The target is a bacterial DUF448 domain-containing protein.

Target sequence: MLATAAKPLKKRSTGPLRTCLACHAKKAKNDLCRFAVTREGVLVLDKAYRLDGRGAYACLDSACIQRLLRNTKKLHKAFRRQNLKVSEDLHAIFRSGE

Starting binder, an 86-residue minibinder: DKTILVMSKMAYKEGKKYEKKLKRKYPKQKEGKKLIKQVKELIKIAKRLIDIIENDPGYDPKKLDREFDDHLERMRKFMKGYRKLQ

Structure prediction before any mutation:
């Protein structure tokens, strides 16, 4: 089943586009949720866009956020890190499963 | 506000799943009862945050941000306890 989410056109963008790591839609940063990695190697929600370095982005919906957080291989590749750990608060959101 | 809204909705939904599981698996254990109280509070806070964002556009955004950060910290504490009980 394919999502019907519209991809933003470059000429409509008011800023740089980022790609959702889960569904690959291209959106302005304000339409995406940003995750970043602390110096300790912990993936956290970067709500205020304050953390330096690379970000991983997901659409602002539960399916994309959960898919991103569960995909350890893509996260390791995106941040170029082995042994990346997801913050405990984020575990509460994607690990309940039941 | 969009980020807080989506995260709070997810926390509400998953919190209810955790509450149900804890009541089923650890209803009488001291640590289980403690975790049930914690997740009930997480659910209550999540519901409050959702209500504020959807129904009170004049709410102080700095206060909302602080309340969400507190919610995340409470979620971290809950998950640490939950993992130890498993």
């Amino acid at each position: 089943m394919l999502a019907t989410a519209a991809k933003p056109l470059k000429k409509r963008s008011t800023g740089p586009l980022r790609t959702c790591l889960a569904c690959h839609a291209k959106k302005a940063k304000n339409d995406l949720c940003r995750f970043a990695v602390t110096r300790e190697g912990v993936l956290v929600l970067d709500k205020a866009y304050r953390l330096d370095g690379r970000g991983a982005y997901a659409c602002l919906d539960s399916a994309c956020i959960q898919r991103l957080l569960r995909n350890t291989k893509k996260l390791h590749k995106a941040f170029r890190r082995q042994n990346l750990k997801v913050s405990e608060d984020l575990h509460a959101i994607f690990r309940s499963g039941e | 506000d969009k980020t807080i809204l989506v995260m709070s909705k997810m926390a509400y939904k998953e919190g209810k799943k955790y509450e149900k599981k804890l009541k089923r698996k650890y209803p009488k254990q001291k640590e289980g009862k403690k975790l049930i109280k914690q997740v009930k509070e997480l659910i209550k806070i999540a519901k409050r945050l959702i209500d504020i964002i959807e129904n009170d556009p004049g709410y102080d955004p700095k206060k909302l941000d602080r309340e969400f950060d507190d919610h995340l910290e409470r979620m971290r504490k809950f998950m640490k306890g939950y993992r130890k009980l498993q």

All structures and binding outcomes described here are computed predictions, not measurements.

The first mutant puts R83Q into the starting binder, which serves as the template, meaning the best design so far. R83, in binder helix 3, forms a salt bridge with the target's E88. The mutation is predicted to be harmless but no help, and the template stays as it is. Q83 hydrogen-bonds to the same glutamate, so a neutral polar partner seems able to stand in for the charge pair.

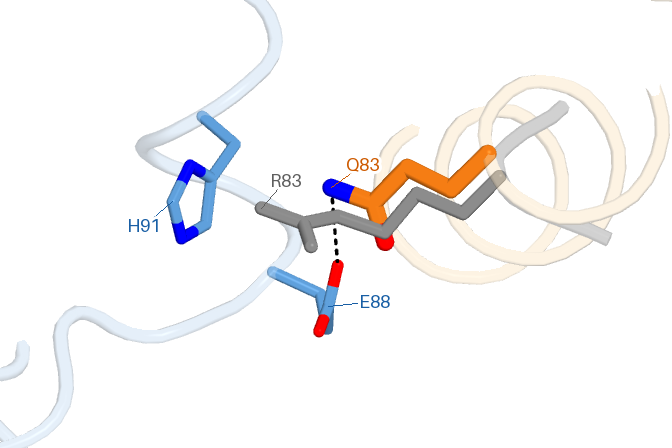
R83Q beside target E88 and H91, with the old side chain in gray, the new one in orange and target residues in blue. In every panel, a dashed line is a polar contact in that particular model; a bond that most other predictions lack is treated as absent in the text.

K2H changes a lysine at the start of helix 1 that makes a salt bridge with target D31 and rests against target L60. The modelled interaction gets weaker, and the lysine stays. H2 still touches L60 but loses the salt bridge, probably because histidine is shorter and mostly uncharged at neutral pH.

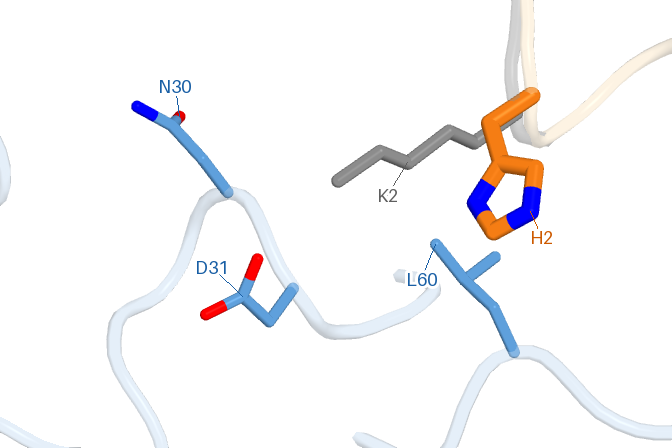
K2H with target N30, D31 and L60.

I4Y replaces a helix 1 isoleucine that lies against the target's K47. This mutant is inferior by the score and is set aside. Y4 lies against the same lysine and finds no new partner, so the contacts do not explain the loss.

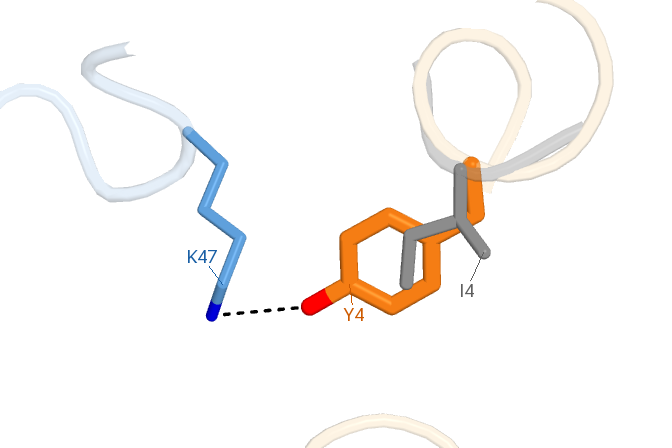
I4Y next to target K47.

K17W+K21L+L72Q+R83N spans helices 1 and 3. In helix 1, K17 contacts target E98 and K21 only grazes it; in helix 3, L72 sits against target D89 and R83 pairs with target E88. The combination is computed to be strongly unfavorable and is dropped. The binder can no longer be placed on the target with any certainty, so there are no new contacts to interpret. Making position 72 polar while removing positive charges near acidic target residues may contribute, but no single mutation can be blamed.

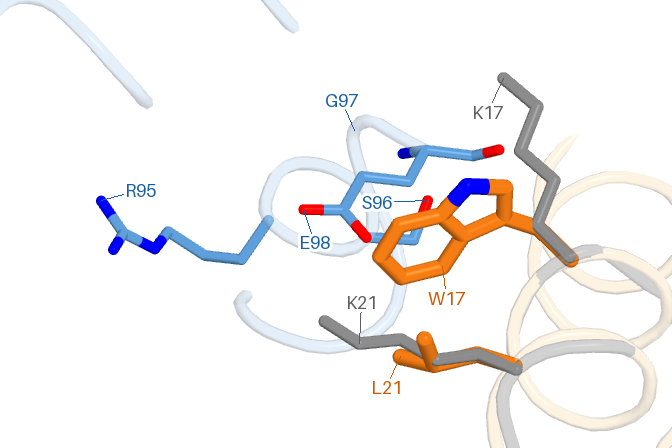
K17W+K21L, with the mutant overlaid on the template's pose, near target R95, S96, G97 and E98.

K21H alone alters the helix 1 lysine that grazes target E98. The modelled interface is about as good as before, and the template keeps K21. H21 touches target G97 and hydrogen-bonds to its backbone, while the binder's Y18 gains a hydrogen bond to the backbone of target A92 and loses contact with target S96. These small rearrangements near the end of the target chain appear to add up to little.

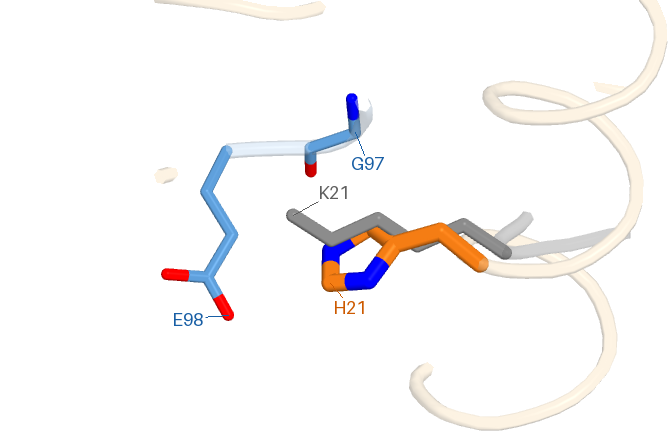
K21H with target G97 and E98.

S8A removes the hydroxyl from a helix 1 serine that has no lasting contact with the target. The change is computed to be neutral and is not carried forward. A8 makes no steady contact either, and alanine's general preference for helices brings no visible benefit.

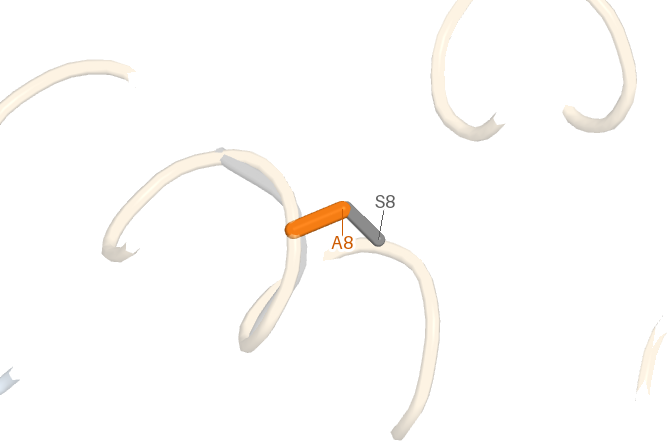
S8A, with no target residue near enough to be drawn.

M7F exchanges a helix 1 methionine that touches the target's L45 and I93. The modelled interface improves, and this mutant becomes the template. F7 keeps those partners and also reaches target C33 and F35 in a strand and I65 in a helix. Elsewhere, binder T3 picks up target L60, and binder Y18 hydrogen-bonds to the backbone of target A92. The broad, rigid ring probably fills the hydrophobic pocket between the target's strands and helices more completely than the slender methionine does.

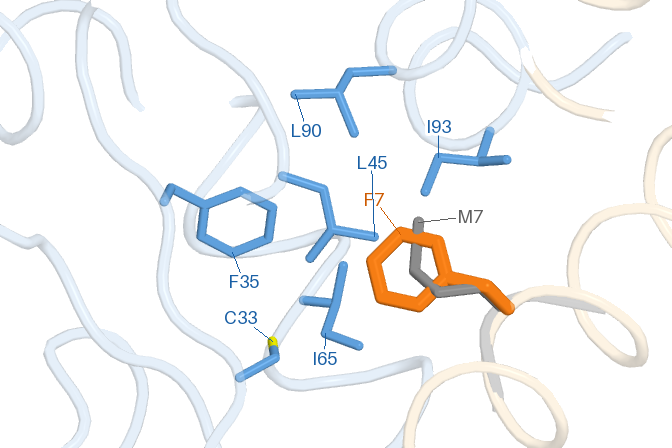
M7F among target C33, F35, L45, I65, L90 and I93.

T3L+E14N+K17S+Y18N runs along helix 1. In the template, T3 touches target L45, K47 and L60, and E14 lies against target I93 and hydrogen-bonds to S96. K17 brushes target S96 and G97, while Y18 covers target A92 and G97 and bonds to the A92 backbone. Together the mutations are predicted to be harmful, and none is kept. L3 retains L45 and L60, and N14 touches A92 and I93 without the bond to S96. S17 and N18 have no stable partners. Binder M75 gains target A92, but binder K2 loses its salt bridge to D31 and binder I4 leaves K47. The shorter side chains plausibly fail to reach the target's C-terminal stretch, though the losses at the start of helix 1 may matter too.

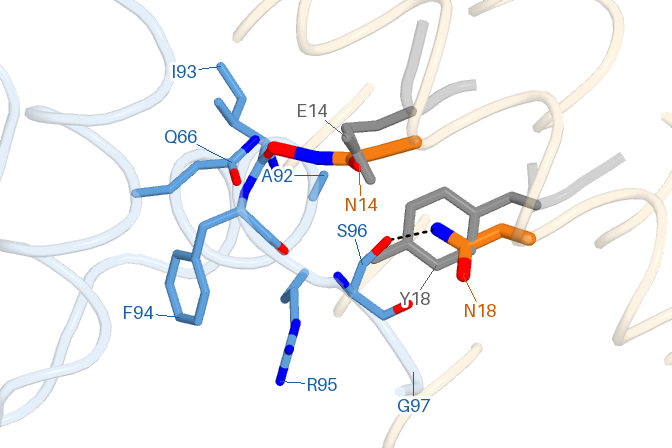
E14N+Y18N with target Q66, A92, I93, F94, R95, S96 and G97.

In E14R+I45L+D65E+M75F, the binder's E14 is again the residue contacting target I93 and S96, and its I45, in helix 2, has no steady target partner. In helix 3, D65 skims target K47 and M75 touches target D89. The modelled interaction gets much weaker, so the template is unchanged. R14 keeps I93 but not the hydrogen bond to S96, binder L45 stays out of contact, E65 rests on K47, and F75 meets target A92. The hydrophobic center also shifts: binder F7 trades target I93 for L90 and F94, and binder M10 trades target I65 for F94. The bulkier side chains may disturb the fit around F7, although their separate effects are unknown.

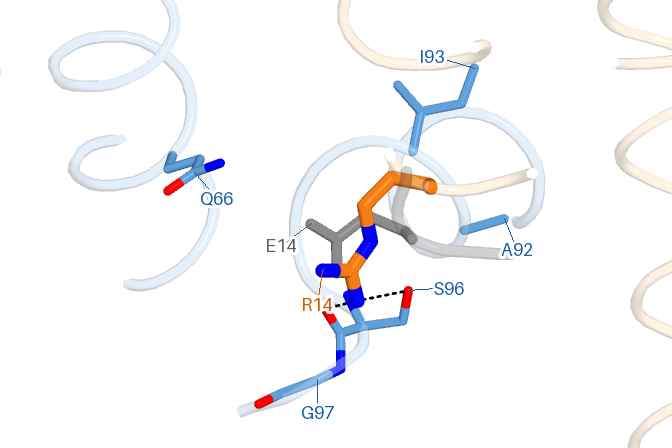
E14R with target Q66, A92, I93, S96 and G97.

F7M+Y18R+F68W+M75L alters F7 in the hydrophobic pocket, Y18 over target A92 and G97, F68 in helix 3 against target L45 and K47, and M75 against target D89. The modelled interface deteriorates, and the mutant is discarded. M7 reaches only target I93 and F94, and R18 keeps the backbone bond to A92 without the ring's packing. W68 moves to I93, L75 to A92 and I93. Helix 1 gains contacts with target F94 and R95 while giving up others with K47, L60 and D61. Losing the F7 ring is a likely part of the cost, given the result of M7F alone.

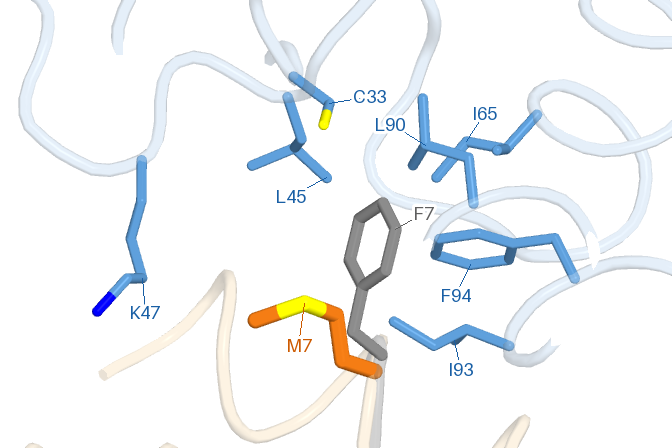
F7M with target C33, L45, K47, I65, L90, I93 and F94.

K62R swaps one positive side chain for another at a helix 3 position with no regular target contact. By the score, the mutant is level with the template, which keeps its lysine. R62 finds no partner either, which probably explains the indifference.

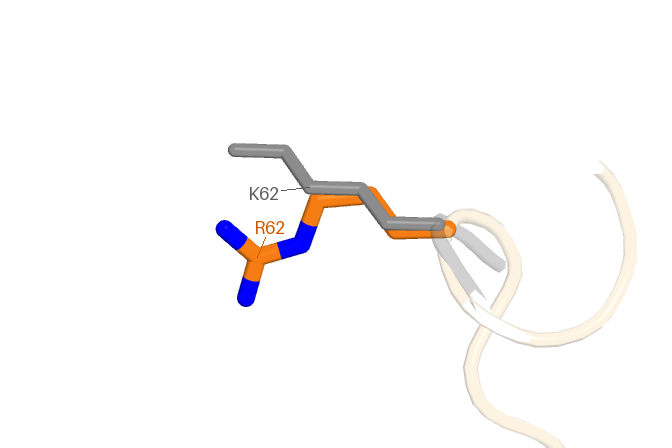
K62R, with no target residue within drawing distance.

V6T+K17R+K21F+D65E changes V6, which sits in helix 1 against target L60 and D61, and several marginal residues: K17 near target S96 and G97, K21 near G97, and D65 near target K47. The set is computed to be unfavorable and is not adopted. T6 holds L60 but loses D61, R17 settles against S96, F21 has no lasting contact, and E65 touches K47. A polar hydroxyl beside L60 or an unused aromatic ring could each carry a cost, but this mutant does not separate them from the other changes.

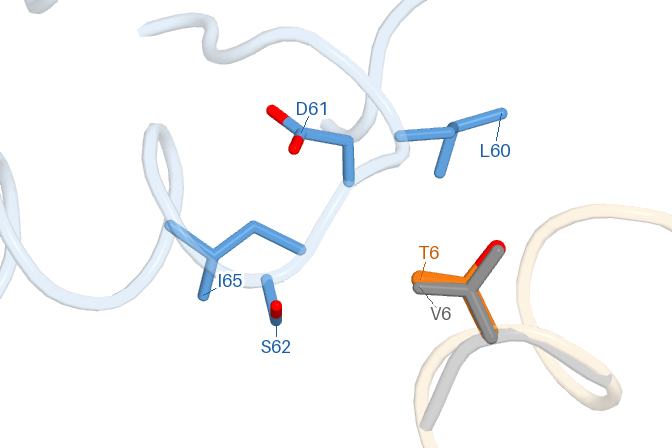
V6T with target L60, D61, S62 and I65.

T3N+F7Y+F68Y+R83V adds hydroxyls to F7 in the pocket and to F68 on target L45 and K47. It also replaces T3, which touches target L45, K47 and L60, and R83, the partner of target E88. The mutant is far inferior by the score, and the template stands. No reliable bound arrangement emerges. One possible reason is that positions 3, 7 and 68 all become more polar around the nonpolar target L45, and burying a hydroxyl without a hydrogen-bond partner is generally costly.

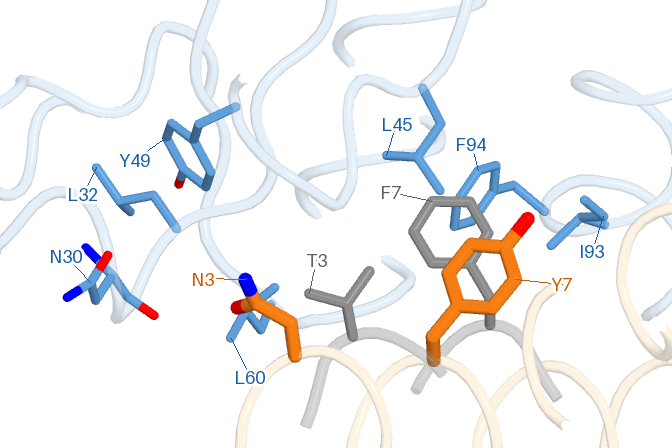
F7Y+T3N with target N30, L32, L45, Y49, L60, I93 and F94.

K2R+S8L+A11Y+Y18F lies wholly in helix 1. K2 pairs with target D31 and touches L60, S8 and A11 make no steady contacts, and Y18 covers target A92 and G97 while bonding to the A92 backbone. The modelled interaction gets stronger, and all four mutations pass into the template. R2 keeps the lysine's contacts and adds a hydrogen bond to the backbone of target N30. Y11 lies against target D89, A92 and I93 and hydrogen-bonds to both the side chain and the backbone of D89. F18 rests on A92 and S96 without the hydrogen bond, and L8 stays out of contact. Y11 is an attractive explanation, since it turns an idle position into one with both packing and polar contacts, but it is not tested alone and R2 may contribute.

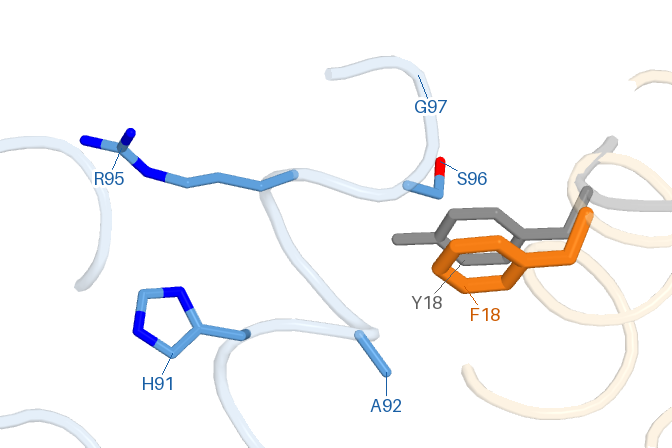
Y18F with target H91, A92, R95, S96 and G97.

F18Y restores the hydroxyl to the ring resting on target A92 and S96. The predicted effect is negligible, so F18 remains. Y18 keeps both contacts and regains the bond to the A92 backbone. That bond apparently adds little, perhaps because it only replaces bonds to water, and either ring serves here.

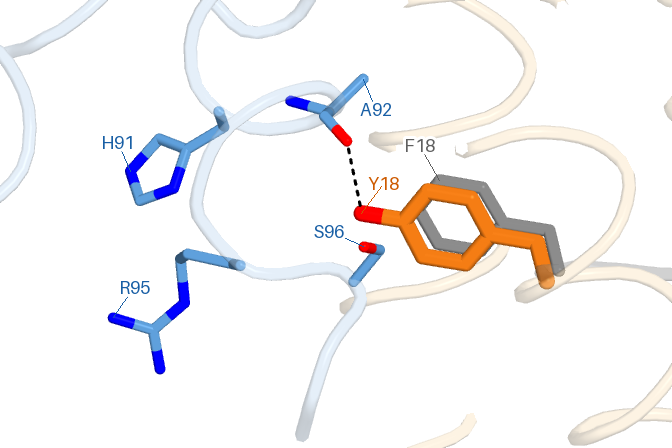
F18Y with target H91, A92, R95 and S96.

L72Y enlarges the helix 3 leucine that sits against target D89. The modelled interface deteriorates sharply, and the leucine is retained. Y72 contacts target L90 instead, and the disturbance spreads to helix 1. Binder F7 and M10 both lose target I93, and binder Y11 loses its bond to the D89 backbone. M10 and Y11 now touch target F94, and M10 also meets Q66. Tyrosine seems too large for this site, displacing contacts that the new ones do not make up for.

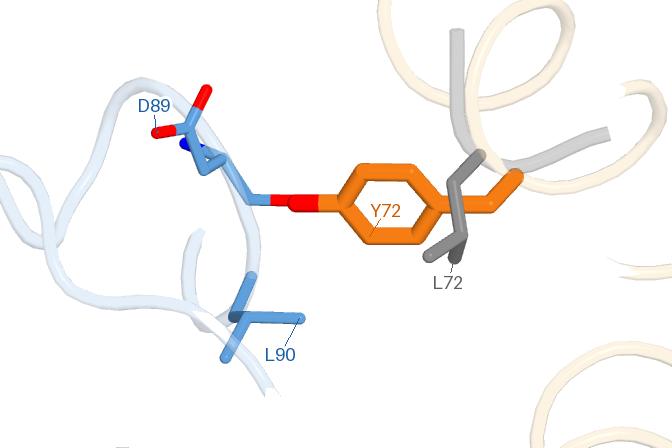
L72Y with target D89 and L90.

The best design overall is the starting binder with K2R+M7F+S8L+A11Y+Y18F. It is far superior to the start by the score, and its interface is predicted with confidence.

Final binder: DRTILVFLKMYYKEGKKFEKKLKRKYPKQKEGKKLIKQVKELIKIAKRLIDIIENDPGYDPKKLDREFDDHLERMRKFMKGYRKLQ

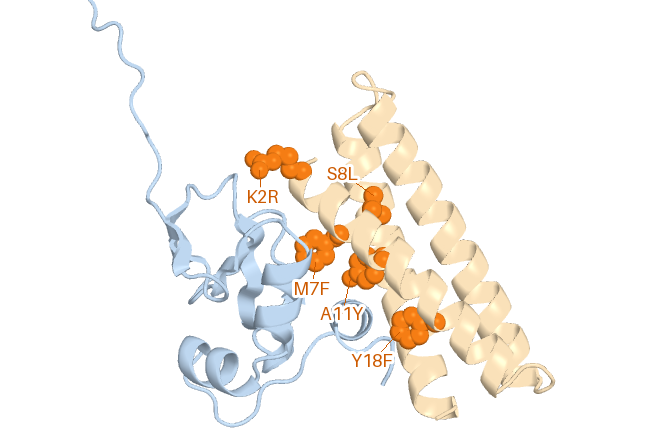
The whole final complex, with the target in pale blue, the binder in pale orange and the side chains that differ from the start as orange spheres.

For this target, the predictions favor a hydrophobic face on binder helix 1, centered on a phenylalanine at position 7 that fills the pocket formed by target C33, F35, L45, I65 and I93. This is the only gain traced to a single mutation. Binder T3, I4, V6, M10 and F68 supply the surrounding packing. Position 2 does best with a long, positive side chain that reaches target D31. The favored design also has a tyrosine at 11 against target D89, a glutamate at 14 bonded to target S96, and a ring at 18, either phenylalanine or tyrosine, over target A92.

On helix 3, the predictions favor keeping leucine at 72. Around it, binder D65 and D69 pair with target K47, binder R76 with target D89, and binder R83 with target E88, although glutamine does about as well at 83. Single changes at binder positions 8, 21 and 62 make little difference. The predictions argue directly against histidine at 2, tyrosine at 4 and especially tyrosine at 72. With less certainty, because the mutations come in groups, they also disfavor more polar side chains around target L45 and shorter ones facing the target's C-terminal stretch.